How can a nanobody grip a largely helical surface where hydrophobic side chains lie among lysines and arginines, beside an acidic loop? That is the problem posed by this site on the DUF5611 domain-containing protein from Thermoplasma. Every structure and outcome here is a model's prediction, not a measurement.

Target sequence: MREYPVKKGFPTDYDSIKRKISELGFDVKSEGDLIIASIPGISRIEIKPDKRKILVNTGDYDSDADKLAVVRTYNDFIEKLTGYSAKERKKMMTKD

Starting nanobody: QWQLVESGGGLVQAGGSLRLSCTASGFTFSNIDMGWYRQTAGNEREWVAFINKRGGANYADSVKGRFTISRDNAKNTVYLQMNSLKPEDTAVYYCAALVDTSIALELYWGQGTPVTVSS

In silico complex, binder last:
């Protein structure tokens, strides 16, 4: 699973993350300790909260999807859940 | 450092053929999905074709039946065979690599190779 840090002020509990995904307009469900989301171009995204991070695993990309659109949608989805853009995460990786 | 280098572009008459090549370095090529996009002035890049790491190919409707994407993992190269070319296929063609990094999902791009199809 990929680890994404969650910005101070953004929720890290299971129910709040599920609620946020639903508010963004995406299908969401529970499978045990996993949150399962569907976004355009990726039908299964597995999400698990872990302290101030979310752990994320994606299923296969839709084979007939424009992958540029999938990239934009996925990174926007992670930004909306965590409060950090991909650009901000890149900066965080080079600080240490 | 990753790098994608396209070649094979040029000028061709309508109805003709071109074969584009893209050589990748700095990737584990057998593990990445590859594709081709094209761009005309003033427009966003348009998806043309994509080939996954398992060799499954998919195409934009505008090129189905005319274009074929393929890969040669031994040469770290993806190809676009373009047949029955039309003036509307005129664009700069970009090779793309889809990479899931530890930070983000990204498309990496080559420099582009211009293709002109004359009527």
């Amino acid at each position: 699973m990929r680890e994404y840090p969650v910005k101070k002020g953004f929720p890290t509990d299971y129910d709040s993350i599920k609620r946020k995904i639903s508010e963004l307009g995406f299908d969401v469900k529970s499978e045990g300790d996993l949150i399962i989301a569907s976004i355009p171009g990726i039908s299964r995204i597995e999400i698990k909260p872990d302290k101030r991070k979310i752990l994320v695993n994606t299923g296969d990309y839709d084979s007939d999807a424009d992958k540029l659109a999938v990239v934009r949608t996925y990174n926007d989805f992670i930004e909306k859940l965590t409060g950090y853009s991909a650009k901000e995460r890149k900066k965080m990786m080079t600080k240490d | 450092q990753w790098q994608l280098v396209e070649s094979g572009g040029g000028l061709v008459q309508a109805g003709g053929s071109l074969r584009l090549s893209c050589t990748a370095s700095g990737f584990t090529f057998s593990n990445i999905d590859m594709g081709w996009y094209r761009q005309t002035a003033g427009n966003e890049r348009e998806w043309v074709a994509f080939i996954n790491k398992r060799g499954g190919a998919n195409y934009a409707d505008s090129v189905k039946g005319r274009f074929t994407i393929s890969r040669d993992n031994a040469k770290n190269t993806v190809y676009l065979q373009m047949n029955s070319l039309k003036p509307e296929d005129t664009a700069v063609y970009y090779c793309a690599a889809l990479v899931d990094t530890s930070i983000a999902l990204e498309l990496y791009w080559g420099q582009g190779t211009p293709v002109t199809v004359s009527s």

Residues are numbered sequentially along each chain, not by an antibody scheme. Every swap is in the nanobody, and each variant is compared with its parent, the best design so far.

Problem: Does N58T, in CDR2, favour or disfavour binding?

Solution: It is predicted to do neither, so the parent stays. N58 hydrogen-bonds to the backbone of target S63 and rests against target D64. Threonine, also small and polar, keeps that bond and shifts its packing to S63.

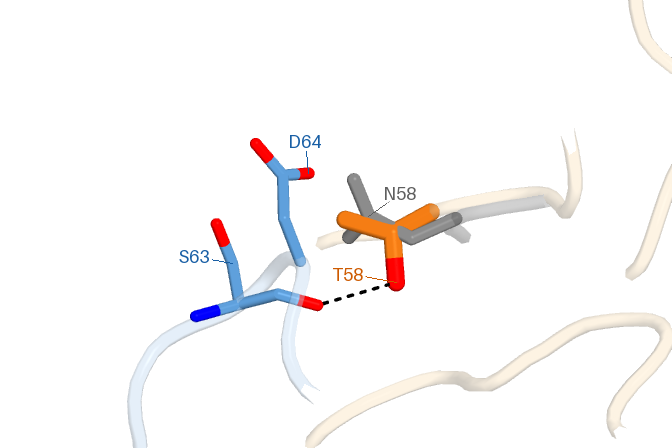
N58T beside target S63 and D64, with the old side chain gray, the new one orange and target residues blue. Only one of the repeated predictions is pictured each time, with dashes for its possible hydrogen bonds; the discussion ignores those that don't recur across predictions.

Problem: Does N58K compromise recognition of the target?

Solution: Yes, predicted recognition suffers, and the swap is dropped. Lysine touches target S63 but loses the backbone hydrogen bond, which may explain the decline. Framework W109 also loses contact with target L68.

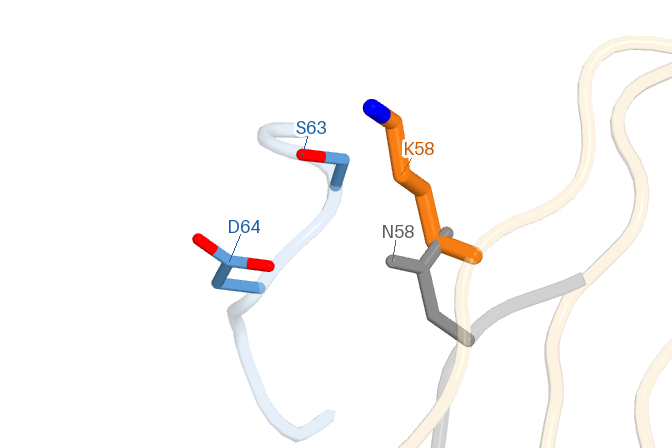
N58K beside target S63 and D64.

Problem: Would N58M tighten or loosen the grip?

Solution: Loosen it, in the model, so N58 stays. Methionine lies against target S63 without a hydrogen bond. Nanobody L105 gains contact with target V70, but nanobody W109 again leaves target L68.

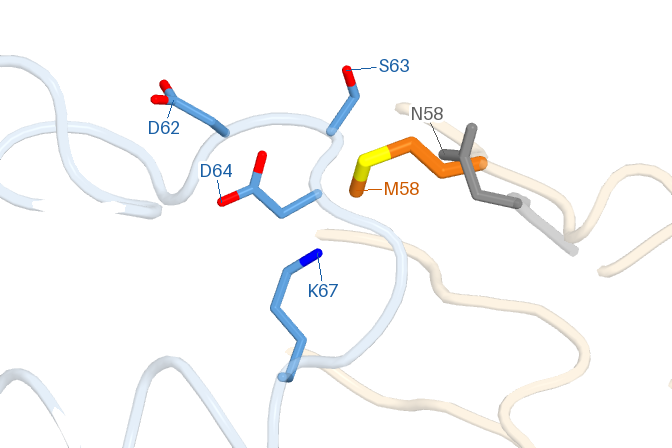
N58M near target S63, D64 and K67.

Problem: With S102P, in CDR3, does the nanobody become less sticky toward the target?

Solution: No, it is predicted to be stickier, and this variant becomes the parent. Serine only grazes target R2 and E3, whereas proline settles against R2. Its ring may also steady the loop by restricting the backbone.

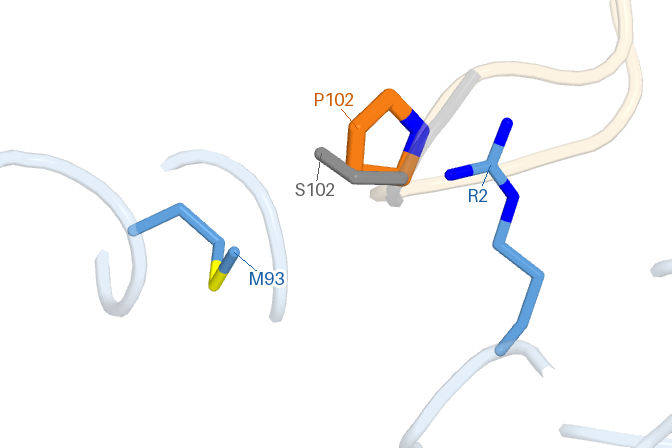
S102P with target R2 and M93.

Problem: What is the binding outcome of P102R?

Solution: A predicted reduction, so proline stays. Arginine merely brushes target R2, E3 and Y4. Losing proline's packing and rigidity, while placing a positive charge near R2, probably accounts for the cost.

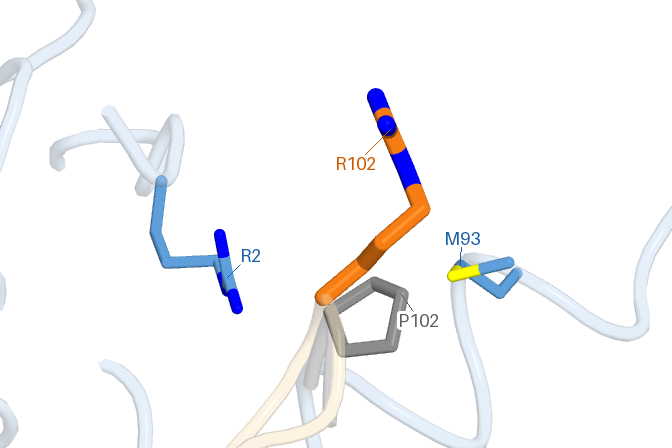
P102R with target R2 and M93.

Problem: Should we expect N58Q to boost binding?

Solution: No, expect a steep decline, and the parent stands. Here N58 simply rests against target S63. Glutamine adds hydrogen bonds to the S63 backbone and target K67, while nanobody P102 loses target R2. The longer side chain may gain its bonds at the expense of fit elsewhere.

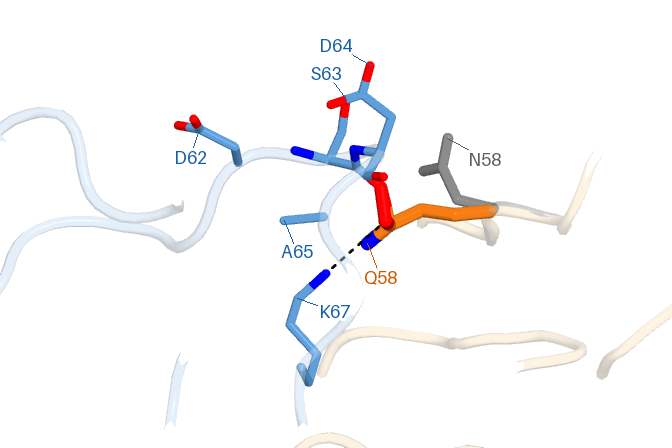
N58Q near target S63, D64 and K67.

Problem: Does F50K, in CDR2, favour or disfavour binding?

Solution: It strongly disfavours predicted binding and is discarded. Phenylalanine lies against target K67, whose long hydrocarbon stem suits an aromatic ring. Lysine would bring like charges together, but the variant cannot be placed reliably on the target, so its contacts are unknown.

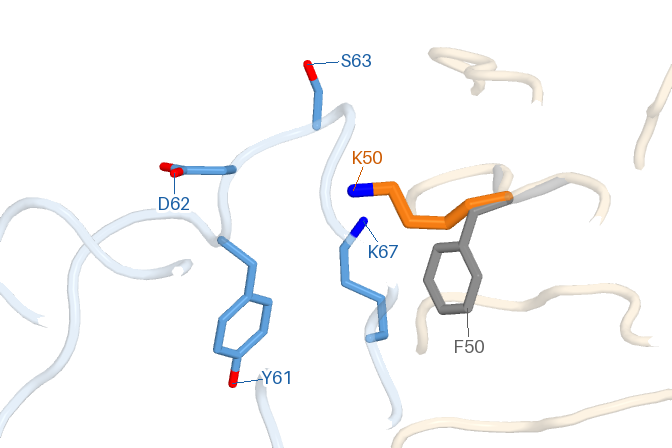
F50K laid onto the parent's pose, near target Y61, S63 and K67.

Problem: Does T101W, in CDR3, compromise recognition?

Solution: Yes, severely in the model, so T101 stays. Its backbone hydrogen-bonds to target R2, which tryptophan hardly contacts. Nanobody D100 loses its own backbone bond to R2, and nanobody P102 and L98 lose their packing against target R2 and K67, respectively. The bulky ring seems to dislodge the loop.

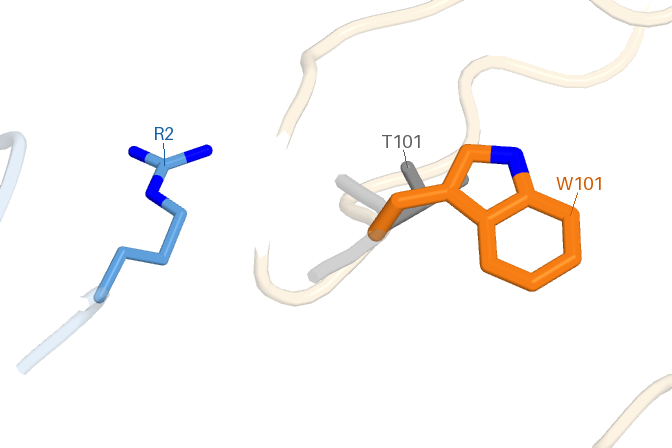
T101W beside target R2.

Problem: Would D100M, in CDR3, tighten or loosen the grip?

Solution: Tighten it, by prediction, and M100 joins P102 in the parent. Methionine gives up aspartate's salt bridge to target R2, keeps the backbone hydrogen bond and nestles against target R2 and Y74. Nanobody L105 and L107 gain target V70 and V71, respectively, although nanobody P102 loses R2. Added nonpolar contact apparently outweighs the lost charge pair.

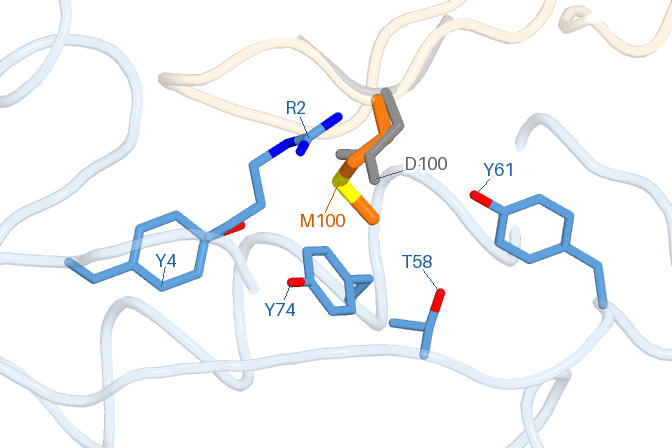
D100M among target R2, Y61 and Y74.

Problem: With M100F, does the nanobody become less sticky toward the target?

Solution: Yes, far less sticky in the model, so methionine stays. Phenylalanine touches target T58 and Y61 as well as R2 and Y74, but loses the backbone bond to R2. CDR3 gains contacts with target A86 and M93, while framework W47 leaves target D64. A rigid ring may fit less well than a flexible chain.

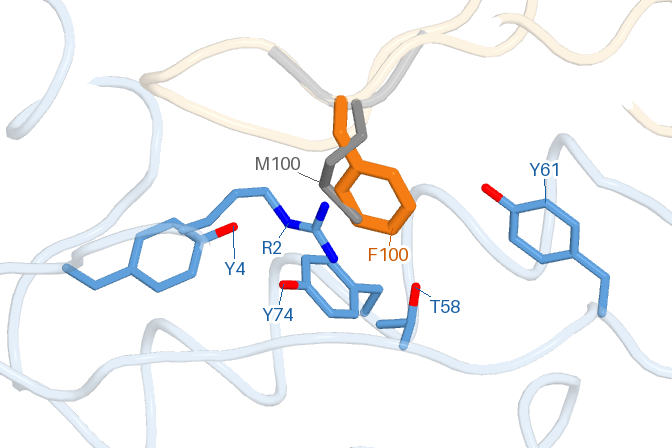
M100F among target R2, T58, Y61 and Y74.

Problem: What is the binding outcome of L98I, in CDR3?

Solution: A large predicted reduction, and the parent is unchanged. Both isomers sit against target Y61 and K67, so the contacts do not explain it. Branching nearer the backbone may be awkward here.

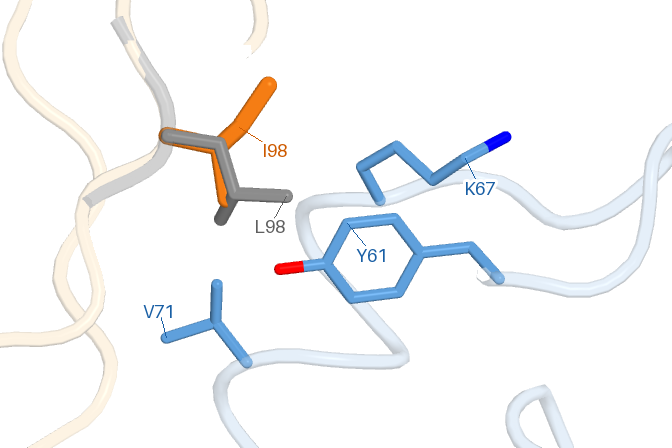
L98I with target Y61, K67 and V71.

Problem: Should we expect L98V to boost binding?

Solution: No, expect a decline, so leucine stays. Valine still meets target Y61 and K67, and nanobody D33 gains Y61, but nanobody W47 and L107 lose target D66 and V71, respectively. Valine branches as isoleucine does, suggesting that leucine's shape matters.

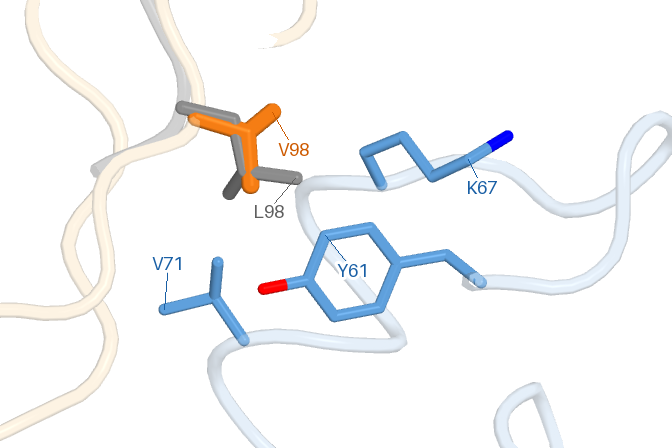
L98V with target Y61, K67 and V71.

Problem: Does L107D, in CDR3, favour or disfavour binding?

Solution: It heavily disfavours computed binding and is dropped. Like leucine, aspartate lies against target L68 and V71, where its charge probably sheds water without finding a partner. Despite some new packing elsewhere, nanobody W47 loses target D66, and nanobody M100 loses its backbone bond to target R2.

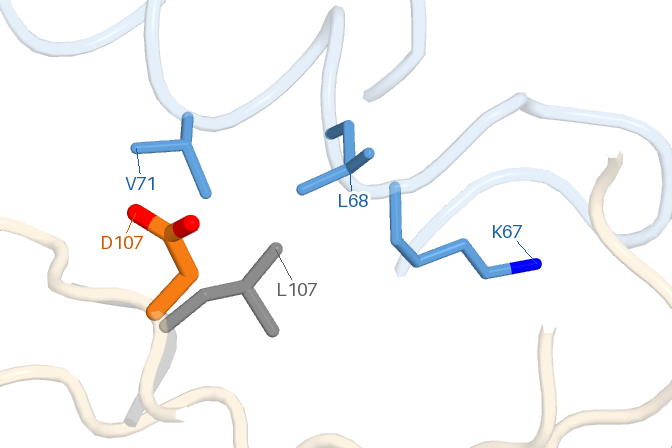
L107D with target K67, L68 and V71.

Problem: Does R54Y/G56K/N58S, in CDR2, compromise recognition?

Solution: No, predicted recognition improves, and all three swaps enter the parent. R54 forms a salt bridge with target D60, which tyrosine only skims. K56 reaches target S63, where glycine has no steady contact. S58 keeps asparagine's packing against S63 and adds a hydrogen bond to its backbone, but loses target D64. Because the swaps arrive together, none can take the credit alone.

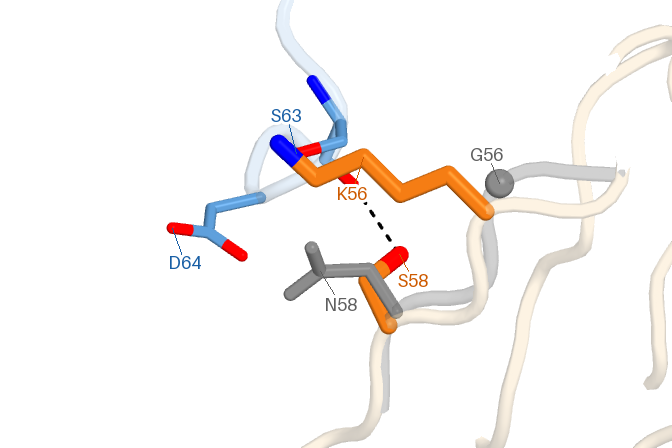
N58S and G56K beside target S63 and D64.

Problem: Would E106I, in CDR3, tighten or loosen the grip?

Solution: Neither, the model suggests, so E106 stays. Both side chains scarcely reach target V71, which may be why their chemistry matters little. A new contact between nanobody L107 and target K67 brings no evident benefit.

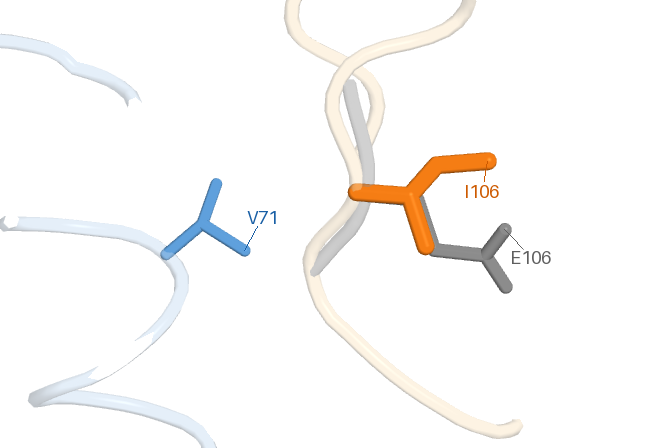
E106I near target V71.

Problem: With M100Y, does the nanobody become less sticky toward the target?

Solution: Yes, it is predicted to be less sticky, and the swap is set aside. Tyrosine keeps methionine's packing against target R2 and Y74, reaches target T58, hydrogen-bonds to Y74 and bonds to R2 through its own backbone. These gains do not explain the decline, but as with phenylalanine, the ring may be too bulky or rigid.

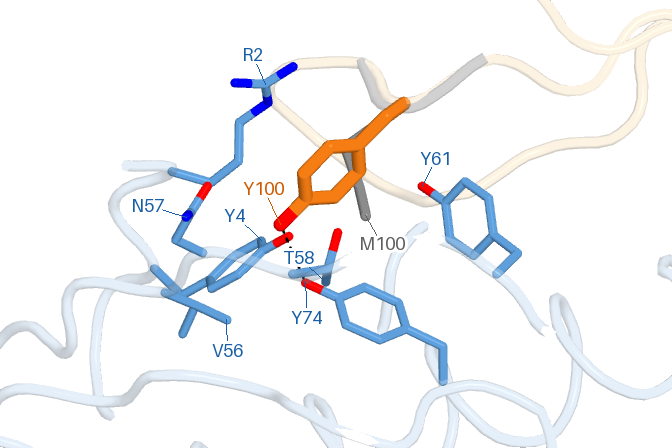
M100Y among target R2, T58, Y61 and Y74.

Problem: What is the binding outcome of D33M, in CDR1?

Solution: A predicted reduction, so aspartate stays. D33 only brushes target Y61, whereas methionine leans on target K67. Meanwhile nanobody K56 loses target S63, so the new contact may disturb CDR2.

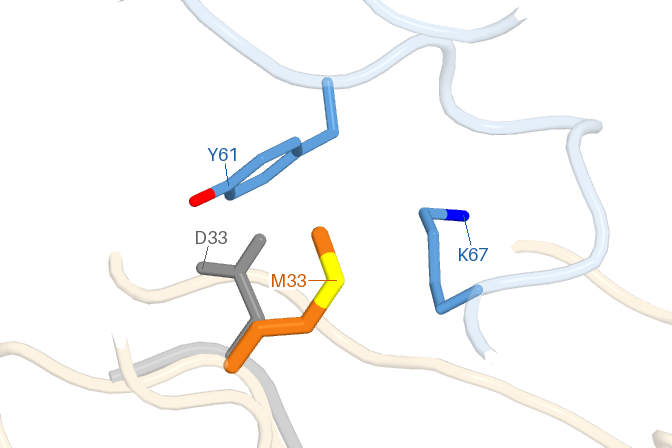
D33M near target Y61 and K67.

The best design overall carries R54Y/G56K/N58S/D100M/S102P. It is predicted to bind far better than the starting nanobody, with a confidently modelled interface.

Final nanobody: QWQLVESGGGLVQAGGSLRLSCTASGFTFSNIDMGWYRQTAGNEREWVAFINKYGKASYADSVKGRFTISRDNAKNTVYLQMNSLKPEDTAVYYCAALVMTPIALELYWGQGTPVTVSS

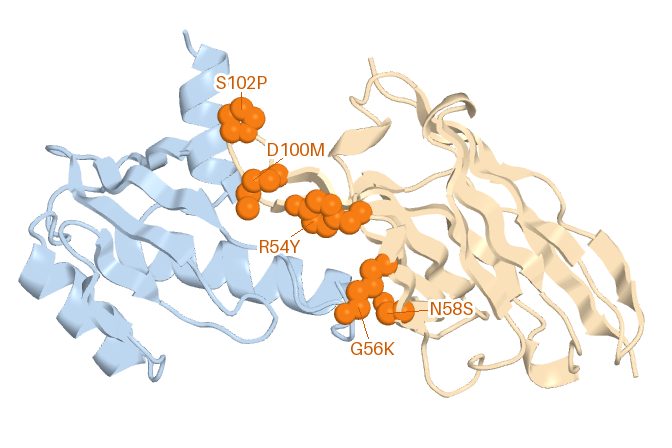
The final complex, with the target pale blue, the nanobody pale orange and side chains that differ from the start as orange spheres.

The predictions favour a nanobody with a largely nonpolar CDR3 face. Its L98 meets target Y61 and K67, its L105 meets target Y61, V70, V71 and Y74, and its L107 meets target L68 and V71. Its I103 lies against target R89, K90 and M93. Near target R2, the preferred residues are flexible methionine at 100, threonine with its backbone bond at 101 and proline at 102.

Outside CDR3, the nanobody's aromatic Y37, W47 and F50 cover the target stretch from D64 to L68, and position 58 suits a short polar side chain beside target S63. Nanobody positions 37, 47, 103 and 105 are never varied, so their roles rest on modelled contacts alone.

The predictions argue against long side chains at 58, aromatic rings in place of M100, tryptophan at 101, isoleucine or valine at 98, methionine at 33, and the charges tried at 50, 102 and 107. They favour side chains whose shape fits the site over those that merely add contacts.